Designing a nanobody against a phage head-tail connector protein

The target was the gp6-like head-tail connector protein from Peptoanaerobacter stomatis, possibly a single domain of it. The site was a largely helical surface, with hydrophobic side chains lying among serines and charged residues, and loops at its edge.

Target sequence: MFKVDYSYYKNEYGGKLSEGEFRPLCISACSLVDMYTFNRIKSDNVIDEVKNAVCELVDFINARTDEKIISSEKIGQGSVTYDTKYEKSLDNSAYDIVRKHLIHTGLMYRGK

The binder was a nanobody (VHH) of 112 residues, numbered here sequentially along the chain.

Starting design: EVQLVESGGGLVQAGGSLRLSCVASGIIISLRFMAWYRQPPGNERDWVATIFGGSIYYADSVKGRFTVSRDNAKNTLYLQMNSLEPEDTATYYCWDLYKAIWGQGTLVTVSS

A model of the two together, with the target as the first chain:
Amino acid sequence: MFKVDYSYYKNEYGGKLSEGEFRPLCISACSLVDMYTFNRIKSDNVIDEVKNAVCELVDFINARTDEKIISSEKIGQGSVTYDTKYEKSLDNSAYDIVRKHLIHTGLMYRGK
Amino acid sequence: EVQLVESGGGLVQAGGSLRLSCVASGIIISLRFMAWYRQPPGNERDWVATIFGGSIYYADSVKGRFTVSRDNAKNTLYLQMNSLEPEDTATYYCWDLYKAIWGQGTLVTVSS
Repeated sequence: MFKVDYSYYKNEYGGKLSEGEFRPLCISACSLVDMYTFNRIKSDNVIDEVKNAVCELVDFINARTDEKIISSEKIGQGSVTYDTKYEKSLDNSAYDIVRKHLIHTGLMYRGK
Repeated sequence: EVQLVESGGGLVQAGGSLRLSCVASGIIISLRFMAWYRQPPGNERDWVATIFGGSIYYADSVKGRFTVSRDNAKNTLYLQMNSLEPEDTATYYCWDLYKAIWGQGTLVTVSS
């Protein structure tokens, strides 16, 4: 899995999270980019557009992860209701963030 | 607290099949972004597949050969691997995007 440095997030992107908050979210953001780019990002080709997509995803995940996921986990095992509309909205929003940064790079091309 | 345990790896001939399992505790996998990654010997971890919001995404290199599924009653994620090739040799990891944790891994060796 490719990486994005905290120094880039803080100093180049202008992110507001602490390093302790950034690090776990960065791993998850990189995983989302891997998904939407079909594993085309390698450590030797992490371009600035990829770094910026990851940084925006970090902020996006931070704003949303605790409220919805904690609520779902509190519902209980036998009565958990699967919220497909919320998950599709999250997927669409995360996809739109990645697409905004990467649409002109060819990394998201599905035809291959 | 949160624990992911992969199993089902082993030695298999090219063209063969294996099914990997990831048993989760401390989370409910039906409510999570779950992924499979693999780490070939001497290489970085590569994304394989993600299940998110009822959608399943595959890396280009495994599409059509690998299938992700889950059993919510057993809180278990599966990776069915068919038409295995020597290039599929790796340690396979289960991943929870929200908690940013890895499992211990299960080794798959595909011989020619």

All structures and binding outcomes were computed, and none was measured. Each variant was made from the best design so far, called the working design, and compared with it.

F33->A removed a CDR1 ring that rested on target L32. The variant was predicted to bind about as well as the working design, which stayed unchanged. Alanine only grazed target E87, but binder F52 picked up target L32, perhaps making up for the loss.

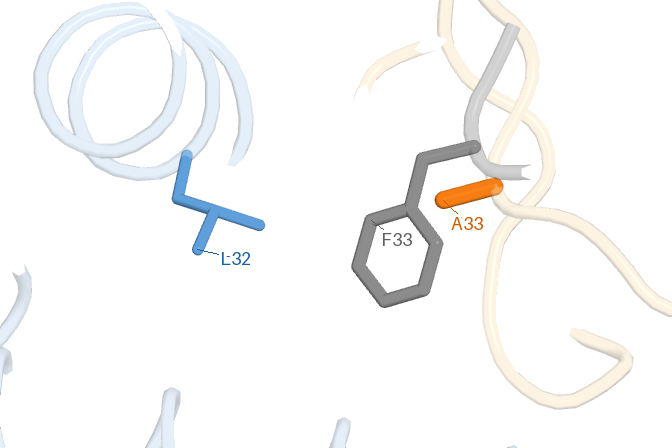
F33->A near target L32, with the old side chain in gray, the new one in orange and the target in blue. Here and below, any dashes link polar atoms that lie close in one sampled model; the discussion ignores those that don't recur across predictions.

F52->I/Y57->W changed CDR2, where F52 lay against target L90 and D91, and Y57 touched target M35 and hydrogen-bonded to D91. With both in place, the binder was predicted to underperform the working design. No reliable pose emerged, and the substitutions could not be judged separately.

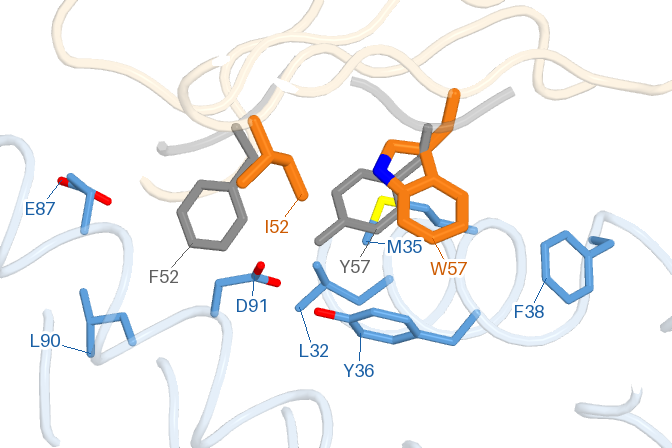
F52->I/Y57->W with target L32, M35, L90 and D91.

F52->Y alone added a hydroxyl to the ring beside target L90 and D91. The binder was expected to grip more loosely than the working design. Its placement was uncertain, so no contacts could explain why.

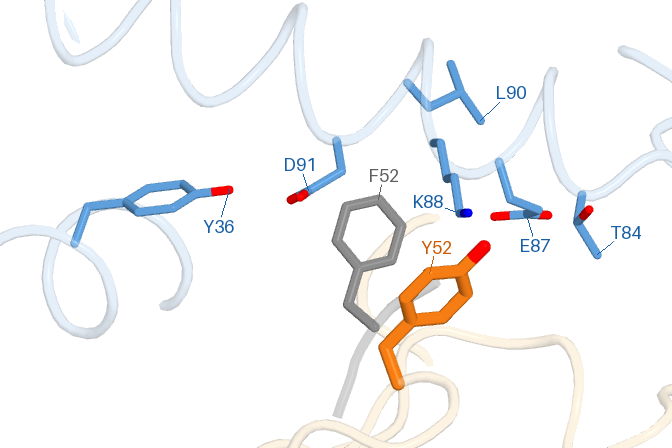
F52->Y with target Y36, E87, L90 and D91.

F52->Y/A100->F repeated that substitution and enlarged a CDR3 alanine that sat against target P24. The pair reduced predicted affinity, again without a dependable pose. Since tyrosine alone had also done worse, little could be learned about F100.

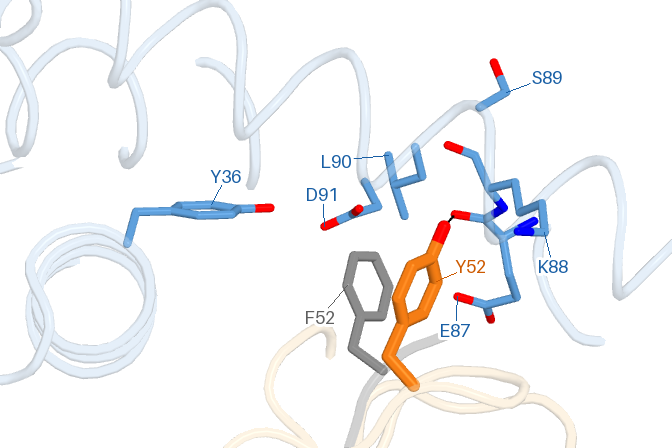
F52->Y with target Y36, E87, K88, L90 and D91.

L31->Y replaced a CDR1 leucine that only brushed target S72, V80 and E87. This variant was a stronger predicted binder and became the working design. Tyrosine settled against target V80, while binder W95 and W102 gained contacts with target S28 and I27, respectively. The longer side chain probably reached surface that leucine could not.

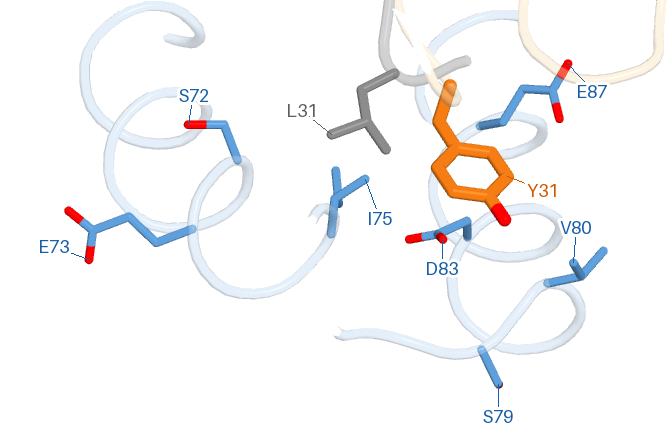
L31->Y with target S72, V80, D83 and E87.

F52->W enlarged the CDR2 ring, which now touched target E87, L90 and D91. With it, the binder was predicted to outbind the working design by a wide margin, and it was carried forward. Tryptophan kept those contacts, extended to target L32 and M35, and hydrogen-bonded to E87. Binder F33 also reached target S31. The indole likely suited this spot by covering hydrophobic side chains while offering an NH to a nearby acid.

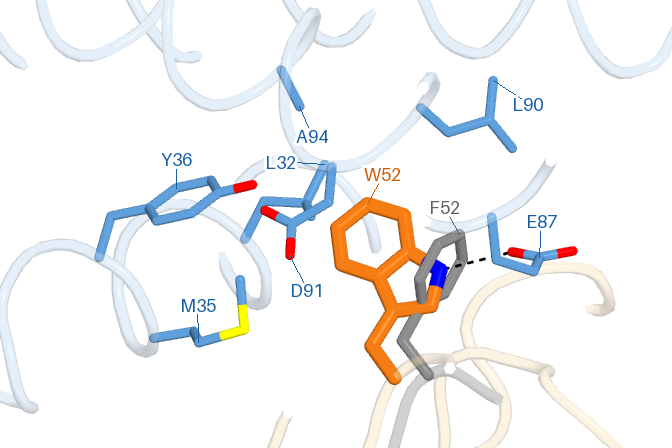
F52->W with target L32, M35, E87, L90 and D91.

R32->N shortened a CDR1 arginine that made only glancing contact with target E73, Y82 and E87. The modelled grip was looser than the working design's. Asparagine hydrogen-bonded to target E87, but the pose shifted and binder F33 lost target S31 and L32. The new bond apparently did not repay the disturbed packing.

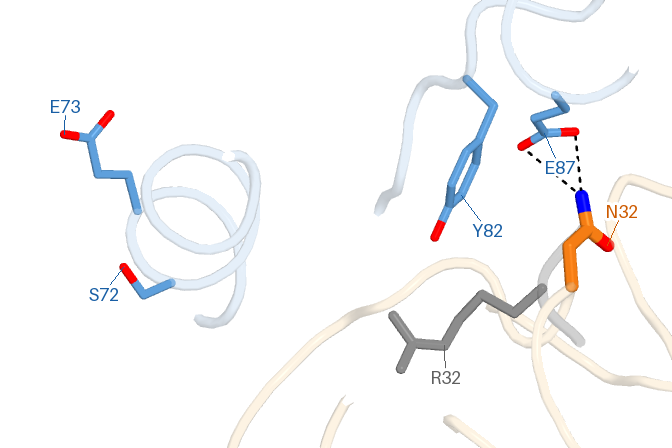
R32->N with target S72, E73, Y82 and E87.

L97->F altered a CDR3 leucine that nestled against target S28 and L32 and made a backbone hydrogen bond to S28. Predicted affinity fell sharply. Phenylalanine kept the packing and added target I61, but the hydrogen bond disappeared and binder F33 lost target S31 and M35. The ring may have been too bulky for its neighbors to stay seated.

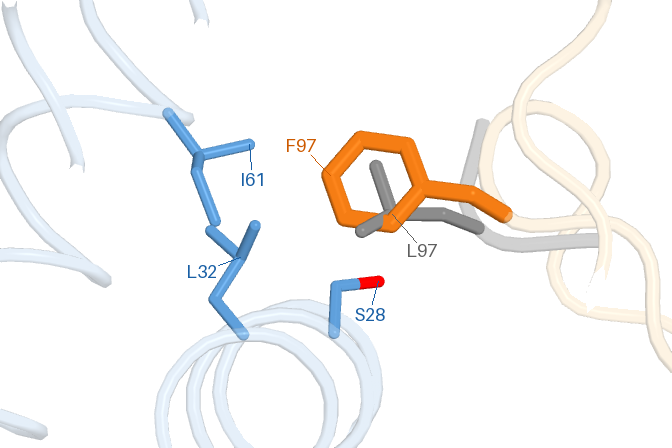
L97->F with target S28, L32 and I61.

W52->K exchanged the indole spanning target L32, M35, E87, L90 and D91 for a flexible, positive chain. The variant was a far weaker predicted binder and had no trustworthy pose. Nearby acids evidently were not enough, presumably because lysine could not supply a broad hydrophobic face.

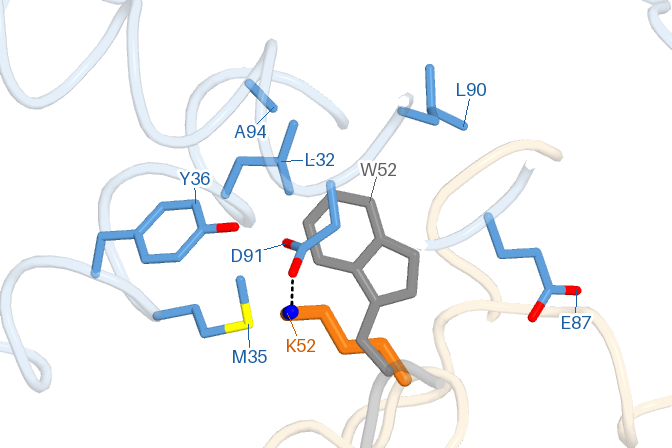
W52->K with target L32, M35, E87, L90 and D91.

A59->W/Y98->D changed a CDR2 alanine that scarcely reached target N39 and a CDR3 tyrosine that hydrogen-bonded to target E87. The binder was predicted to outperform the working design and replaced it. W59 lay against target N39, and D98 formed salt bridges with target R64 and K68, despite sitting near the like-charged E87. Added packing, charge pairing or both could have been responsible.

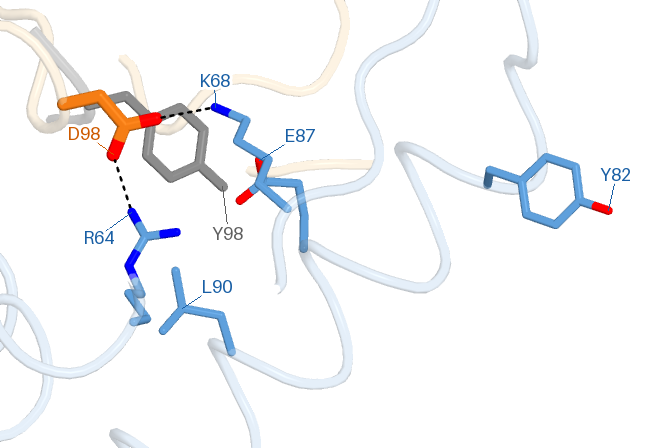
Y98->D with target R64, K68 and E87.

W95->S removed a CDR3 indole that covered target I27 and S31 and hydrogen-bonded to S31. The binder was expected to grip far more loosely than the working design. Serine made no lasting contact, the pose moved, and binder F33 lost target S31 and M35. The large ring had probably helped hold the binder in register.

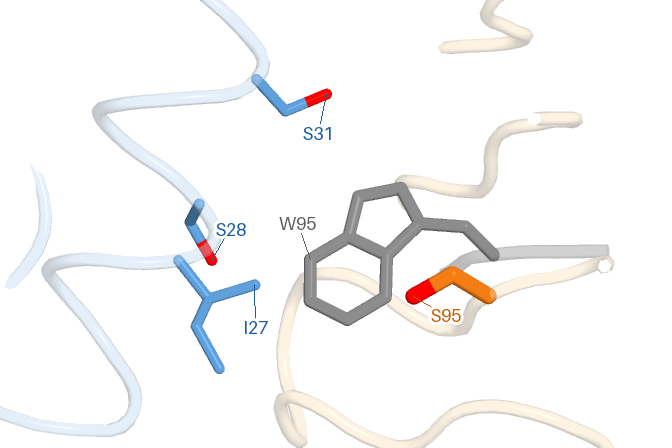
W95->S with target I27, S28 and S31.

I28->P/W52->Y replaced a CDR1 isoleucine touching target E73 and the tryptophan stretching from target L32 and M35 to D91. The pair greatly reduced predicted affinity. Proline had no stable contact. Tyrosine hydrogen-bonded to the backbone of target E87 and kept L90 and D91, but missed L32 and M35. That lost coverage was a plausible cause, although proline may also have distorted CDR1.

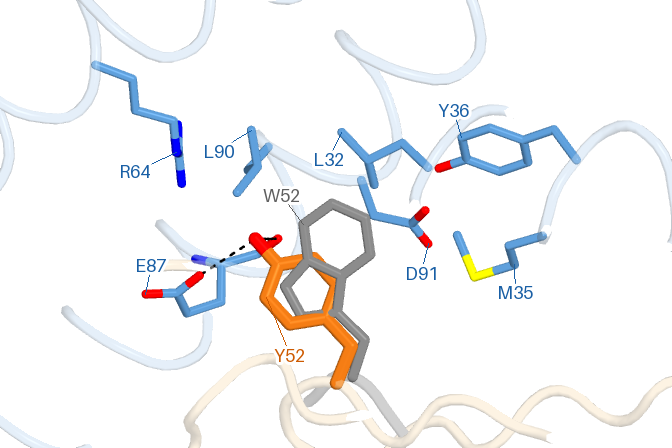
W52->Y with target L32, M35, E87, L90 and D91.

F33->L replaced the ring that by now lay across target S31, L32 and M35. This variant was a much weaker predicted binder than the working design. Leucine barely reached target L32. Alanine had been tolerated earlier, when the ring touched only L32, so the position seemed to have grown in importance as the surrounding interface changed.

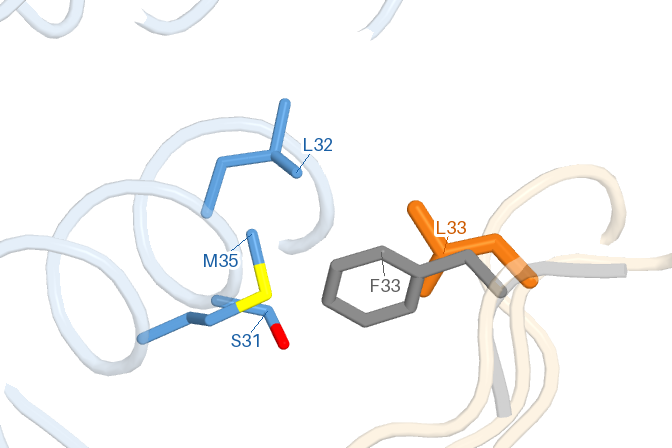
F33->L with target S31, L32 and M35.

W59->Q/A100->H changed the CDR2 residue against target N39 and the CDR3 residue against target P24. With both, the binder was predicted to fall short of the working design. Glutamine still touched target N39, and histidine added hydrogen bonds to target S28 and the P24 backbone. However, binder W95 lost its bond to target S31, and binder Y37 its packing on target D34. Those losses may have outweighed the gains, but neither substitution could be singled out.

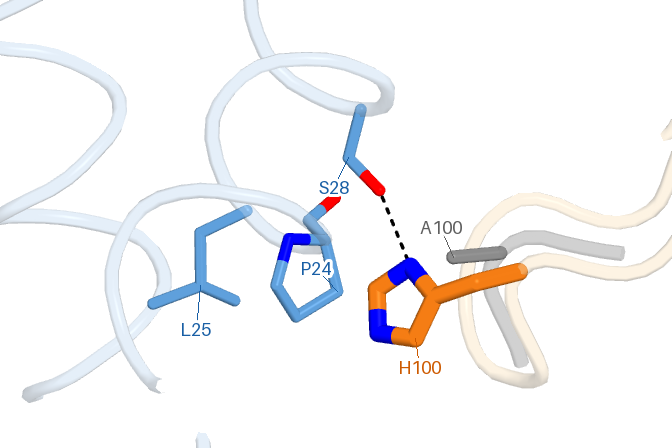
A100->H with target P24, L25 and S28.

I28->L/L97->F altered the CDR1 contact with target E73 and the CDR3 contact with target S28 and L32. The modelled grip was looser than the working design's. Binder L28 found no steady partner. F97 reached target I61 and this time kept the backbone bond to target S28, yet binder F33 again lost target S31. This fitted the idea that a ring at 97 unsettled nearby packing, though L28 may have contributed.

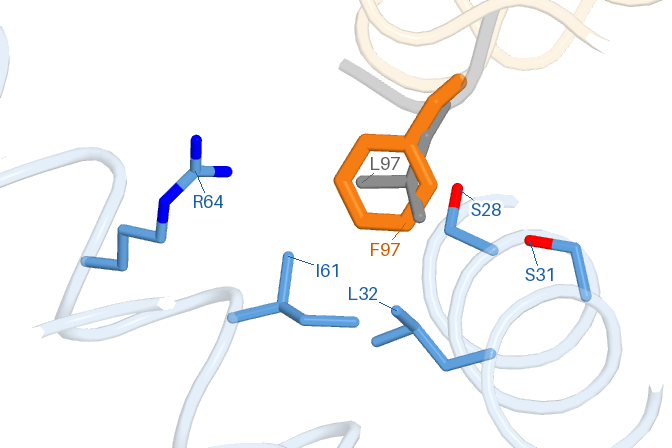
L97->F with target S28, S31, L32 and I61.

F33->Y added a hydroxyl to the CDR1 ring on target S31, L32 and M35. It enhanced predicted affinity and entered the working design. Tyrosine preserved the packing and hydrogen-bonded to both the side chain and backbone of target S31. The gain likely came from giving the serine a polar partner without giving up the ring.

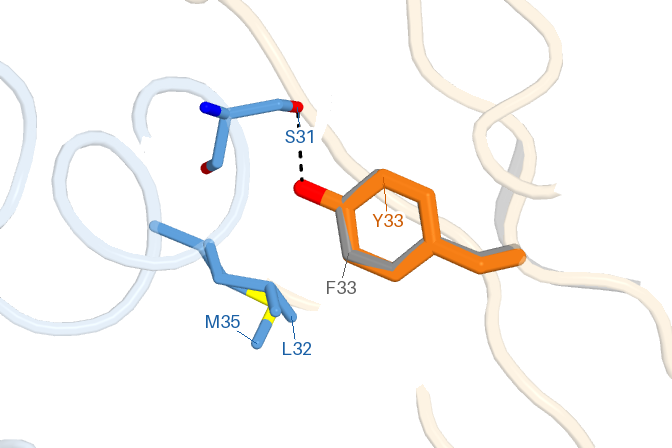
F33->Y with target S31, L32 and M35.

W95->D put a small acid in place of the indole on target I27 and S31. The variant was a far weaker predicted binder, with no convincing pose. As with serine, the loss of a large nonpolar surface was the likely reason.

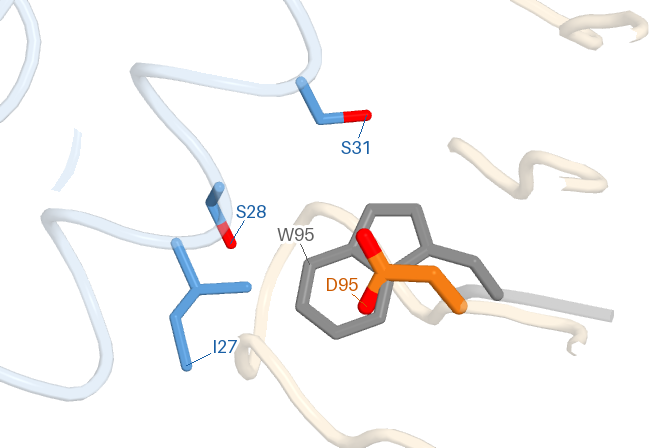
W95->D with target I27, S28 and S31.

Y33->R replaced the ring that packed on target S31, L32 and M35 and hydrogen-bonded to S31. The binder was predicted to underperform the working design badly. Arginine held no consistent contact, and binder W52 lost its packing on target E87. A flexible charge seemed poorly suited to this mostly nonpolar patch.

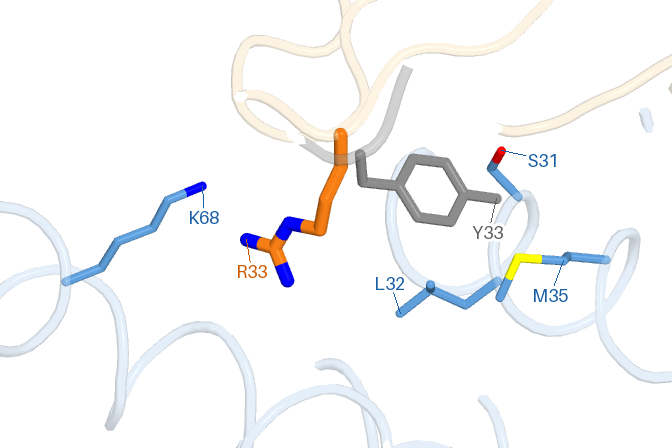
Y33->R with target S31, L32, M35 and K68.

The best design overall carried L31->Y/F33->Y/F52->W/A59->W/Y98->D. It was predicted to bind far better than the starting design, and its interface was modelled with confidence.

Final design: EVQLVESGGGLVQAGGSLRLSCVASGIIISYRYMAWYRQPPGNERDWVATIWGGSIYYWDSVKGRFTVSRDNAKNTLYLQMNSLEPEDTATYYCWDLDKAIWGQGTLVTVSS

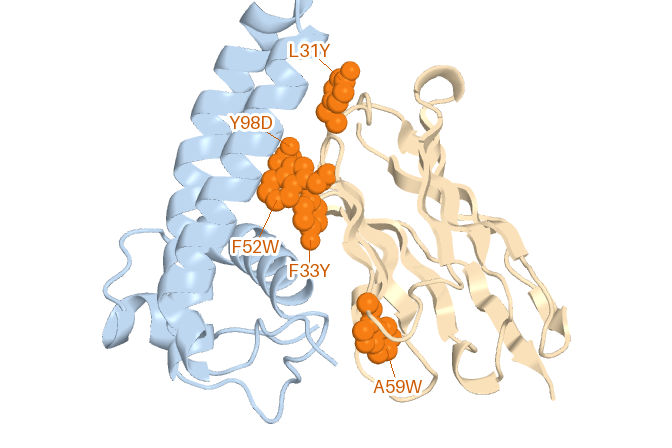
The final complex, with the target in pale blue, the binder in pale orange and side chains that differ from the start as orange spheres.

The predictions favored aromatic residues that could both pack and hydrogen-bond along the target helix bearing I27, S31, L32 and M35. On the binder, this meant tryptophan at 52, bridging target L32 and M35 to E87, L90 and D91; tyrosine at 33, bonded to target S31; and tryptophan at 95, over target I27 and S31. Leucine was preferred to phenylalanine at 97. Binder framework residues Y37 and W47, never varied, continued the interface toward target D34, F38 and N39.

At the edges, the predictions favored binder Y31, which ended up against target D83, and arginine over asparagine at 32. Binder W59 on target N39 and binder D98 beside target K68 were supported only as a pair. The changes to avoid were small or charged replacements for the central rings, and new contacts gained at the expense of packing around target S31, L32 and M35.